The starting design was a 119-residue nanobody directed at a nuclear receptor domain-containing protein from Panagrellus redivivus. It lay across a mostly helical surface, with CDR2 against a hydrophobic patch and framework and CDR3 residues nearby. The structures, and every effect on binding described here, came from a model's predictions of the interface, not from measurements.

Target sequence: MNKDTRTRCQKCRFQKCLDAGMKPELVHPKKSKKAGKENEPDQETLRLCHQLTKMISTAFNASFGNVVDEIKKGDTPALLDADFDELKRMATKFVSKFVEVGEEEREKLVDSSLRAFLAVIGAYVISQRDELATAHVFNQDPMTVADMNEVKDMLDFEHMTADTLAIVAAMTFTISTPKISTEAREAITKLHERFTTSYSFMSNDVQNSSGMPAIYSFANSMRKFY

Starting nanobody: QVQLVESGGGLVQAGGTLKLSCAASGSLSDMFFVAWYRQAPGKQRELVASIILLDIEYYADSVKGRFTISKDNAENTLYLRMNSLKPEDTAVYYCKAREDEYDDSDDYWGQGTQVTVSS

Co-folded model of the target and the binder:
Amino acid sequence: MNKDTRTRCQKCRFQKCLDAGMKPELVHPKKSKKAGKENEPDQETLRLCHQLTKMISTAFNASFGNVVDEIKKGDTPALLDADFDELKRMATKFVSKFVEVGEEEREKLVDSSLRAFLAVIGAYVISQRDELATAHVFNQDPMTVADMNEVKDMLDFEHMTADTLAIVAAMTFTISTPKISTEAREAITKLHERFTTSYSFMSNDVQNSSGMPAIYSFANSMRKFY
Amino acid sequence: QVQLVESGGGLVQAGGTLKLSCAASGSLSDMFFVAWYRQAPGKQRELVASIILLDIEYYADSVKGRFTISKDNAENTLYLRMNSLKPEDTAVYYCKAREDEYDDSDDYWGQGTQVTVSS
């Protein structure tokens, strides 16, 4: 048995990049120094991306537990046993940490996005342990397992870290456009842009950065089925 | 535990300007968001303005263009500059913060400062 099939350890390099916290000398994922003469925004942007990622990962863990660590240890995260109402409460707690636009509008965002969020979580889970597709949380709605399987190939879910998963999960709540005030929508649009920037600069998925547009299209089509 | 103390309220005539301050006992740079709420007599507390995730500003429709939220991380102070005040802006104004530590997600609230706008 290959105890570690990582002779070119993509997972270790990916995790090391994330653990390094966007160090300024990270040159592996992108051309370093492309044109930093004007305005060196990459250093400040990298610092802000690191700070944002830690804030969102903390919020994610507070609401769902450290899903990535539990899966890697062979444990079963408690969220996999959640019914739909409990999942909604967890997601509401998560979103409430970083969206302050009004309680009613947050609830609309959660309601419209919960299915896409669950598909993203599920895509990560089955990429690690596909037998967990039978978990209760995924089998309450007949479309969920199909959604997870469609999403799982859109990003490199197998190699996601806890930080990367938290950012992608947070992004799912900024894609849908339920009936909310113009001011709330403007704030959500800015959040989406900030998360997109953080994802891009974190280099957490440099091999498949084009998959986020596919997830956006998928999530928008889901709103029509609710 | 972070404590928040509002100041700067008072009586002002319609069309006037006030600047509210909220001094925090801890670092505002570590907060998921900081916000101003208000509660008029007989009304529910409502969000007025917020700074989300370091720098994203939100304003309620009723105050956009007239009010400006800002923070000074070096002074750990949140501000609300209120221009073109109207009698309907009369309320107790509360400062709110939510910290980024996952082990305590409860909001911190100030005790409030009264703003009264006379016609």

Numbering runs sequentially along each chain, without an antibody scheme. The binder's Leu53 rested among the target's Leu52, Met55, Phe98, Leu191 and Phe195, while the binder's Phe32 lay against target Met55, Ala59 and Lys97. Binder Phe33, Tyr37, Ser50 and Lys96 gathered around Glu100, in a target loop. Salt bridges joined binder Asp55 to target Arg194, and binder Lys64 to target Glu183 and Glu186. Each trial mutated the best design so far, called the baseline.

## Trial 1: Ser50 and Leu54

Carrying Ser50→His and Leu54→Phe in CDR2, the binder was predicted to interact far more weakly than the baseline. Ser50 had hydrogen-bonded to the backbone of the target's Glu100, and Leu54 had touched the target's Gln51. The variant could not be placed reliably, so its contacts were unknown. Both replacements were bulkier and may have crowded the interface, but neither could be blamed individually.

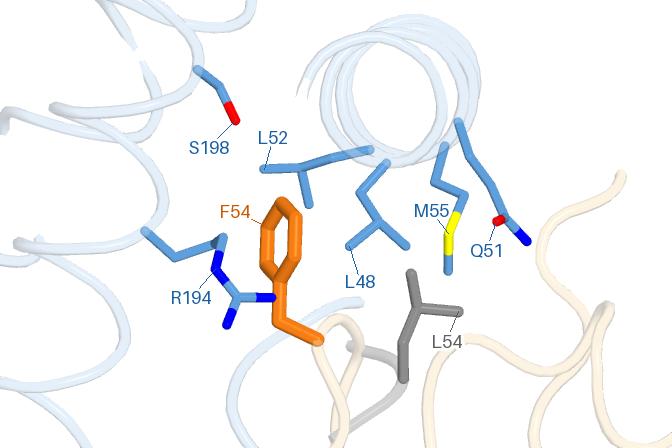
Leu54→Phe overlaid on the earlier pose near target Gln51, Leu52 and Met55, with the old side chain gray, the new one orange and target residues blue. Only one of the repeated predictions is pictured each time, with dashes for its possible hydrogen bonds; the text counts only contacts that most of the models share.

## Trial 2: Ser50

With Ser50→Asp alone, predicted binding deteriorated sharply. Again no dependable pose emerged. The serine had sat against the target's Glu100, where a second carboxylate would probably be repelled. Since histidine had also been part of a large loss, limited room was another possibility.

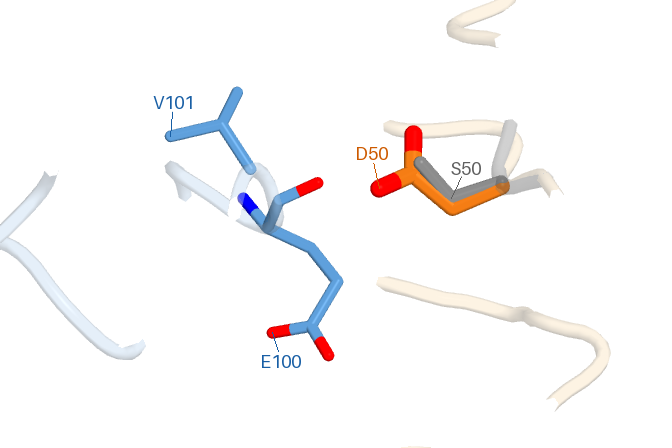
Ser50→Asp overlaid on the earlier pose, beside target Glu100 and Val101.

## Trial 3: Tyr59

Following Tyr59→Thr in CDR2, modelled binding was enhanced, and the variant became the baseline. Both tyrosine and threonine only grazed the target's Glu183, so the contacts did not explain the gain.

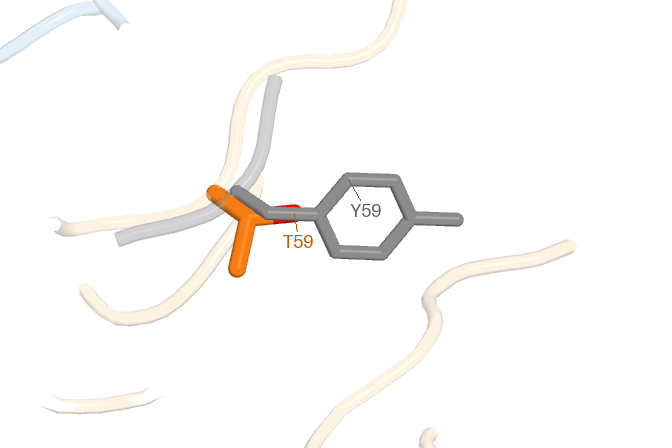
Tyr59→Thr, with no target residue near enough to be drawn.

## Trial 4: Tyr58 and Ser105

Per the model, Tyr58→Ile in CDR2 together with Ser105→Glu in CDR3 probably enhanced recognition of the target. Both were carried forward.

Tyr58 had hydrogen-bonded to the backbone of target Val101 and touched Glu183 and Ala184. Isoleucine instead nestled against Glu186 and Ala187 on a target helix. Binder Leu54 gained target Leu52 and Met55, and binder Ile56 gained target Arg194, while binder Leu47 and Ser50 lost contacts with the target's Glu100 loop. The smaller side chain may have let CDR2 settle toward the helices. Position 105 had no lasting contact in either form, though this trial could not separate the mutations.

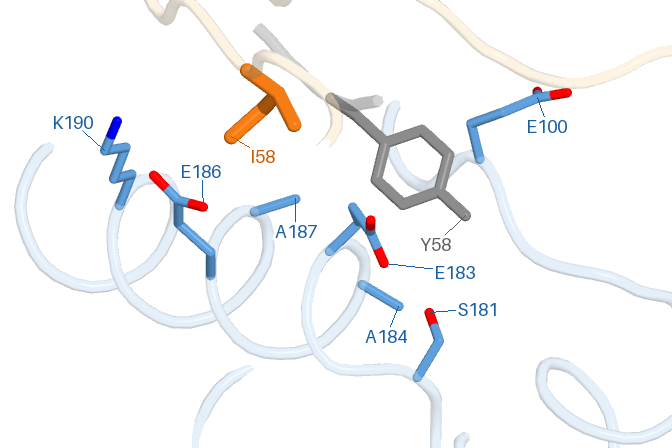
Tyr58→Ile with target Glu183, Ala184, Glu186 and Ala187.

## Trial 5: Phe33

Carrying Phe33→Tyr in CDR1, the binder formed a much weaker predicted interaction than the baseline. The ring stayed against the target's Glu100, and its new hydroxyl added a hydrogen bond to it. However, binder Phe32, Leu53 and Leu54 lost target Ala59, Ile56 and Leu52, respectively. The added polar contact apparently did not compensate for poorer hydrophobic packing.

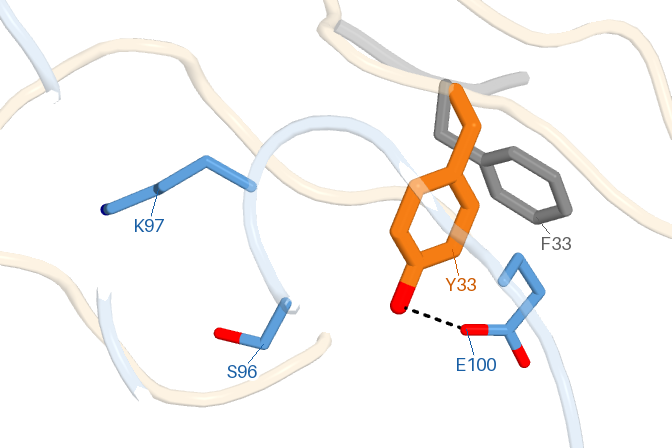
Phe33→Tyr beside target Ser96, Lys97 and Glu100.

## Trial 6: Leu54

For Leu54→Asp, computed binding fell steeply. Leucine had covered the target's Gln51, Leu52 and Met55. Aspartate exchanged these for a salt bridge with target Arg47, and the neighbouring binder Leu53 lost target Phe195. An exposed ion pair competes with water and was probably a poor substitute for buried nonpolar surface.

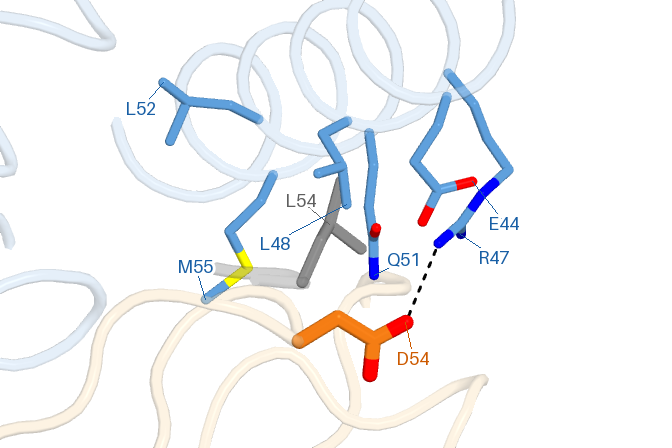
Leu54→Asp with target Arg47, Gln51, Leu52 and Met55.

## Trial 7: Ile56

Following Ile56→Tyr in CDR2, predicted binding was greatly reduced. Isoleucine had fitted against the target's Lys190, Leu191 and Arg194, whose long charged side chains also offer nonpolar stems. Tyrosine kept Lys190 and hydrogen-bonded to target Glu186, but left Leu191 and Arg194. Binder Leu53 lost target Ile56 and Phe98, which binder Phe32 picked up. The ring seemed too large for the site and may have displaced CDR2.

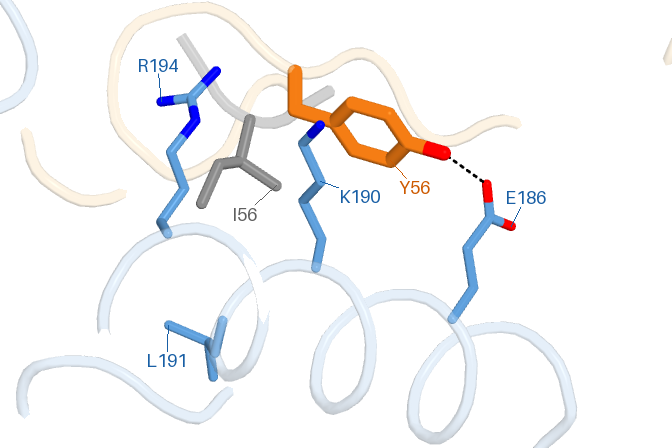
Ile56→Tyr with target Glu186, Lys190, Leu191 and Arg194.

## Trial 8: Asp100

According to the model, Asp100→Gly in the binder's CDR3 probably improved recognition, and it entered the baseline. Aspartate had only brushed the target's Thr58 and Lys97, and glycine was similarly marginal near Ala59 and Lys97. These contacts offered no explanation, although glycine may have allowed the loop a more favorable shape.

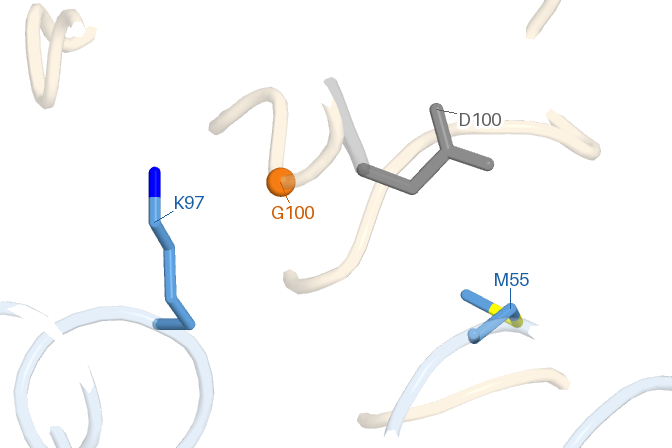
Asp100→Gly in the binder, near target Met55 and Lys97.

## Trial 9: Ile58

Carrying the reversion Ile58→Tyr, the binder had a weaker modelled interaction than the baseline. Isoleucine had contacted target Glu183, Glu186 and Ala187. Tyrosine regained its hydrogen bond to the backbone of target Val101, and the pose shifted. Binder Leu54 lost target Leu52, binder Ile56 lost target Arg194, and the backbone of binder Glu57 lost its hydrogen bond to target Lys190. Because Glu105 stayed in place, this isolated a benefit of Ile58, plausibly through better seating of CDR2.

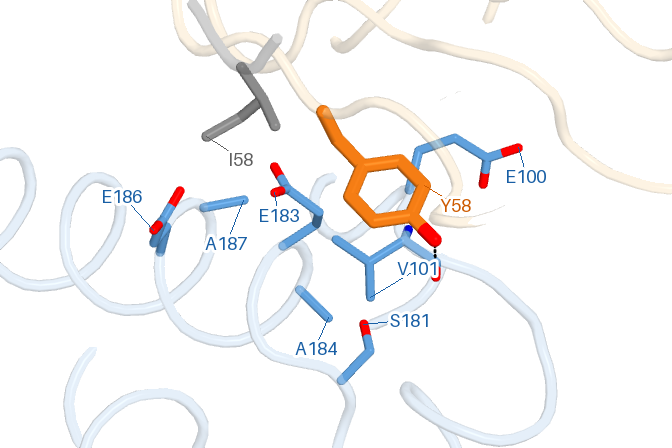
Ile58→Tyr with target Val101, Glu183, Ala184, Glu186 and Ala187.

## Trial 10: Ile52 and Leu54

With Ile52→Val and Leu54→Asp combined in CDR2, predicted binding deteriorated severely. Valine retained isoleucine's contact with the target's Phe98. Leu54 had spanned target Leu48, Gln51, Leu52 and Met55, whereas aspartate hardly reached Gln51 and Met55. Asp54 had already been costly alone, so the share due to valine could not be judged here.

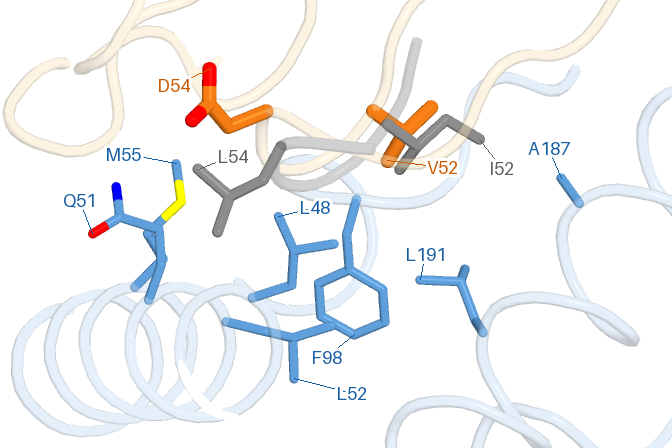
Leu54→Asp and Ile52→Val with target Leu48, Gln51, Leu52, Met55 and Phe98.

## Trial 11: Leu53

Following Leu53→Tyr in CDR2, expected binding dropped sharply. Leucine had been enclosed by the target's Leu52, Ile56, Phe98 and Phe195. The model found no trustworthy placement for the variant. A larger, rigid ring with a polar tip probably did not fit this hydrophobic pocket.

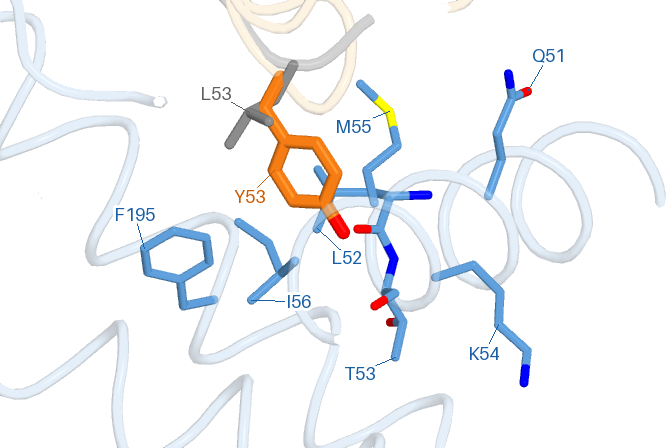
Leu53→Tyr overlaid on the earlier pose, near target Leu52, Met55, Ile56 and Phe195.

## Trial 12: Ile58 and Asp104

Per the model, Ile58→Tyr paired with Asp104→Pro in CDR3 probably impaired recognition. Tyrosine again traded target Glu186 and Ala187 for Val101 and Ala184. The pose moved, and binder Leu53 and Leu54 lost hydrophobic contacts. Proline leaned on target Lys97, which aspartate had only skimmed. The result resembled that of Tyr58 alone, suggesting that the tyrosine was enough to account for it.

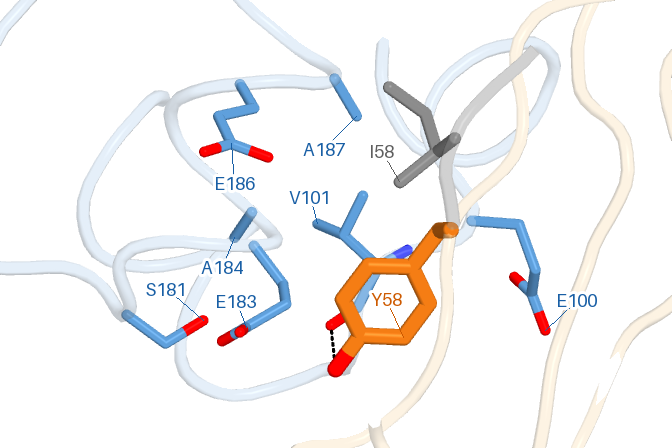
Ile58→Tyr with target Glu100, Val101, Glu183 and Ala187.

## Trial 13: Phe33 and Glu105

Carrying Phe33→Ser and Glu105→Trp, the binder was predicted to interact far more weakly than the baseline. Serine hydrogen-bonded to the target's Glu100 but gave up the ring's packing against it. Neither residue at position 105 engaged the target consistently. Loss of the phenylalanine was the likelier cause, though the mutations were not separated.

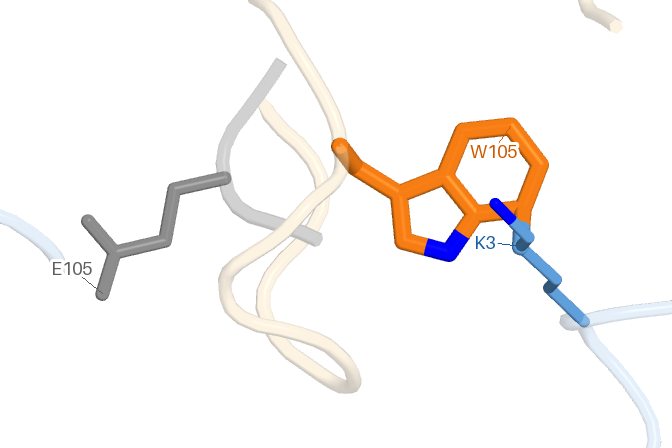
Glu105→Trp near target Lys3, with the old binder overlaid on the new pose.

## Trial 14: Asp104

With Asp104→Pro alone, computed binding held roughly steady, and the baseline was kept. The pose shifted, and a faint contact with target Lys97 gave way to proline resting on target Ser96. The aspartate's charge appeared dispensable, which also supported Tyr58 as the liability in trial 12.

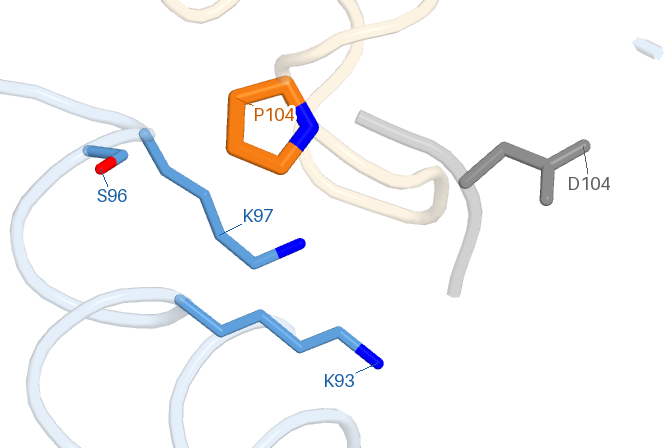
Asp104→Pro near target Lys93, Ser96 and Lys97, with the old binder overlaid on the new pose.

## Trial 15: Ile52

Following Ile52→Val alone, predicted binding was strongly reduced. Both side chains touched the target's Phe98, and the only contact lost was a hydrogen bond from the backbone of binder Asp61 to target Glu183. Removing a methyl group may have loosened the fit, but the contacts did not account for so large an effect.

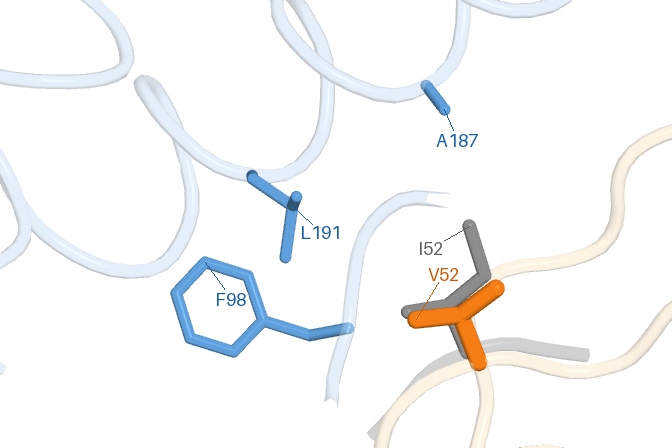
Ile52→Val with target Phe98, Ala187 and Leu191.

## Trial 16: Tyr102

In the model, Tyr102→Met in CDR3 probably left recognition intact, and it was not adopted. Both residues hydrogen-bonded through their backbone to the target's Lys97, which may explain the tolerance. Binder Leu53 lost target Phe98 without an evident net cost.

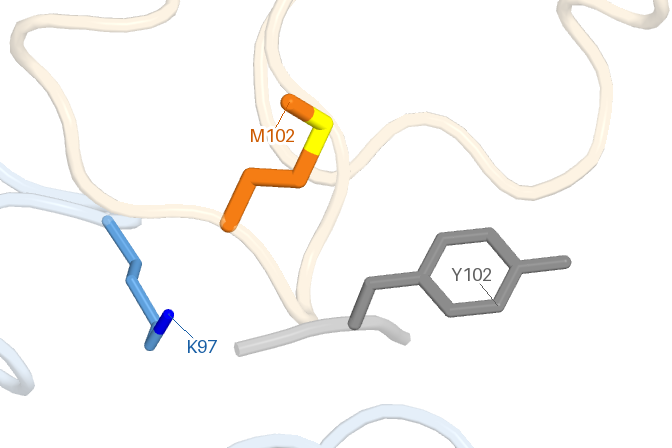
Tyr102→Met beside target Lys97, with the old binder overlaid on the new pose.

## The resulting design

The best design was the baseline from trial 8, carrying Tyr58→Ile, Tyr59→Thr, Asp100→Gly and Ser105→Glu. Its predicted binding was far better than that of the start, and its interface was modelled with confidence.

Final sequence: QVQLVESGGGLVQAGGTLKLSCAASGSLSDMFFVAWYRQAPGKQRELVASIILLDIEITADSVKGRFTISKDNAENTLYLRMNSLKPEDTAVYYCKAREGEYDDEDDYWGQGTQVTVSS

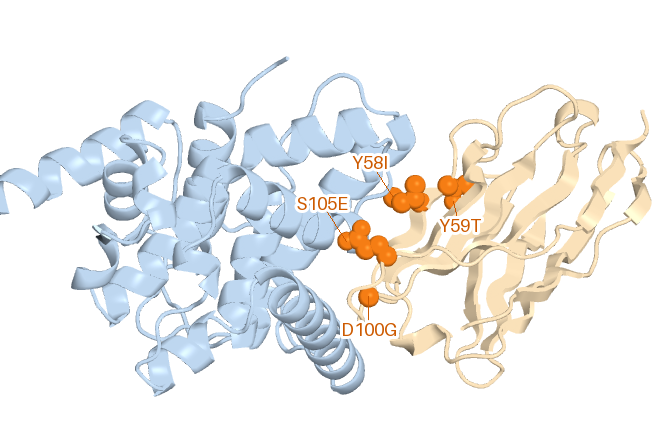
The final complex, with the target pale blue, the binder pale orange and side chains that differ from the start shown as orange spheres.

## What the target wanted

The predictions favored aliphatic CDR2 side chains of closely matched size: Ile52 against target Phe98, Leu53 in the pocket of target Leu52, Ile56, Phe98 and Phe195, Leu54 along target Leu48 to Met55, Ile56 against target Leu191, and Ile58 beside target Ala187. Around the target's Glu100, they favored keeping the binder's Phe33 and small, neutral Ser50. Salt bridges from binder Asp55, Lys64, Lys96, Arg98 and Asp103 accompanied this core but were never tested.

Away from the core, the predictions favored binder Thr59 and Gly100 and tolerated Pro104 and Met102, while Glu105 had no demonstrated role. They disfavored tyrosine at binder positions 33, 53, 56 and 58, aspartate at 50 and 54, and shortening Ile52 to valine. A new hydrogen bond or salt bridge did not improve predicted binding when it came at the expense of hydrophobic packing.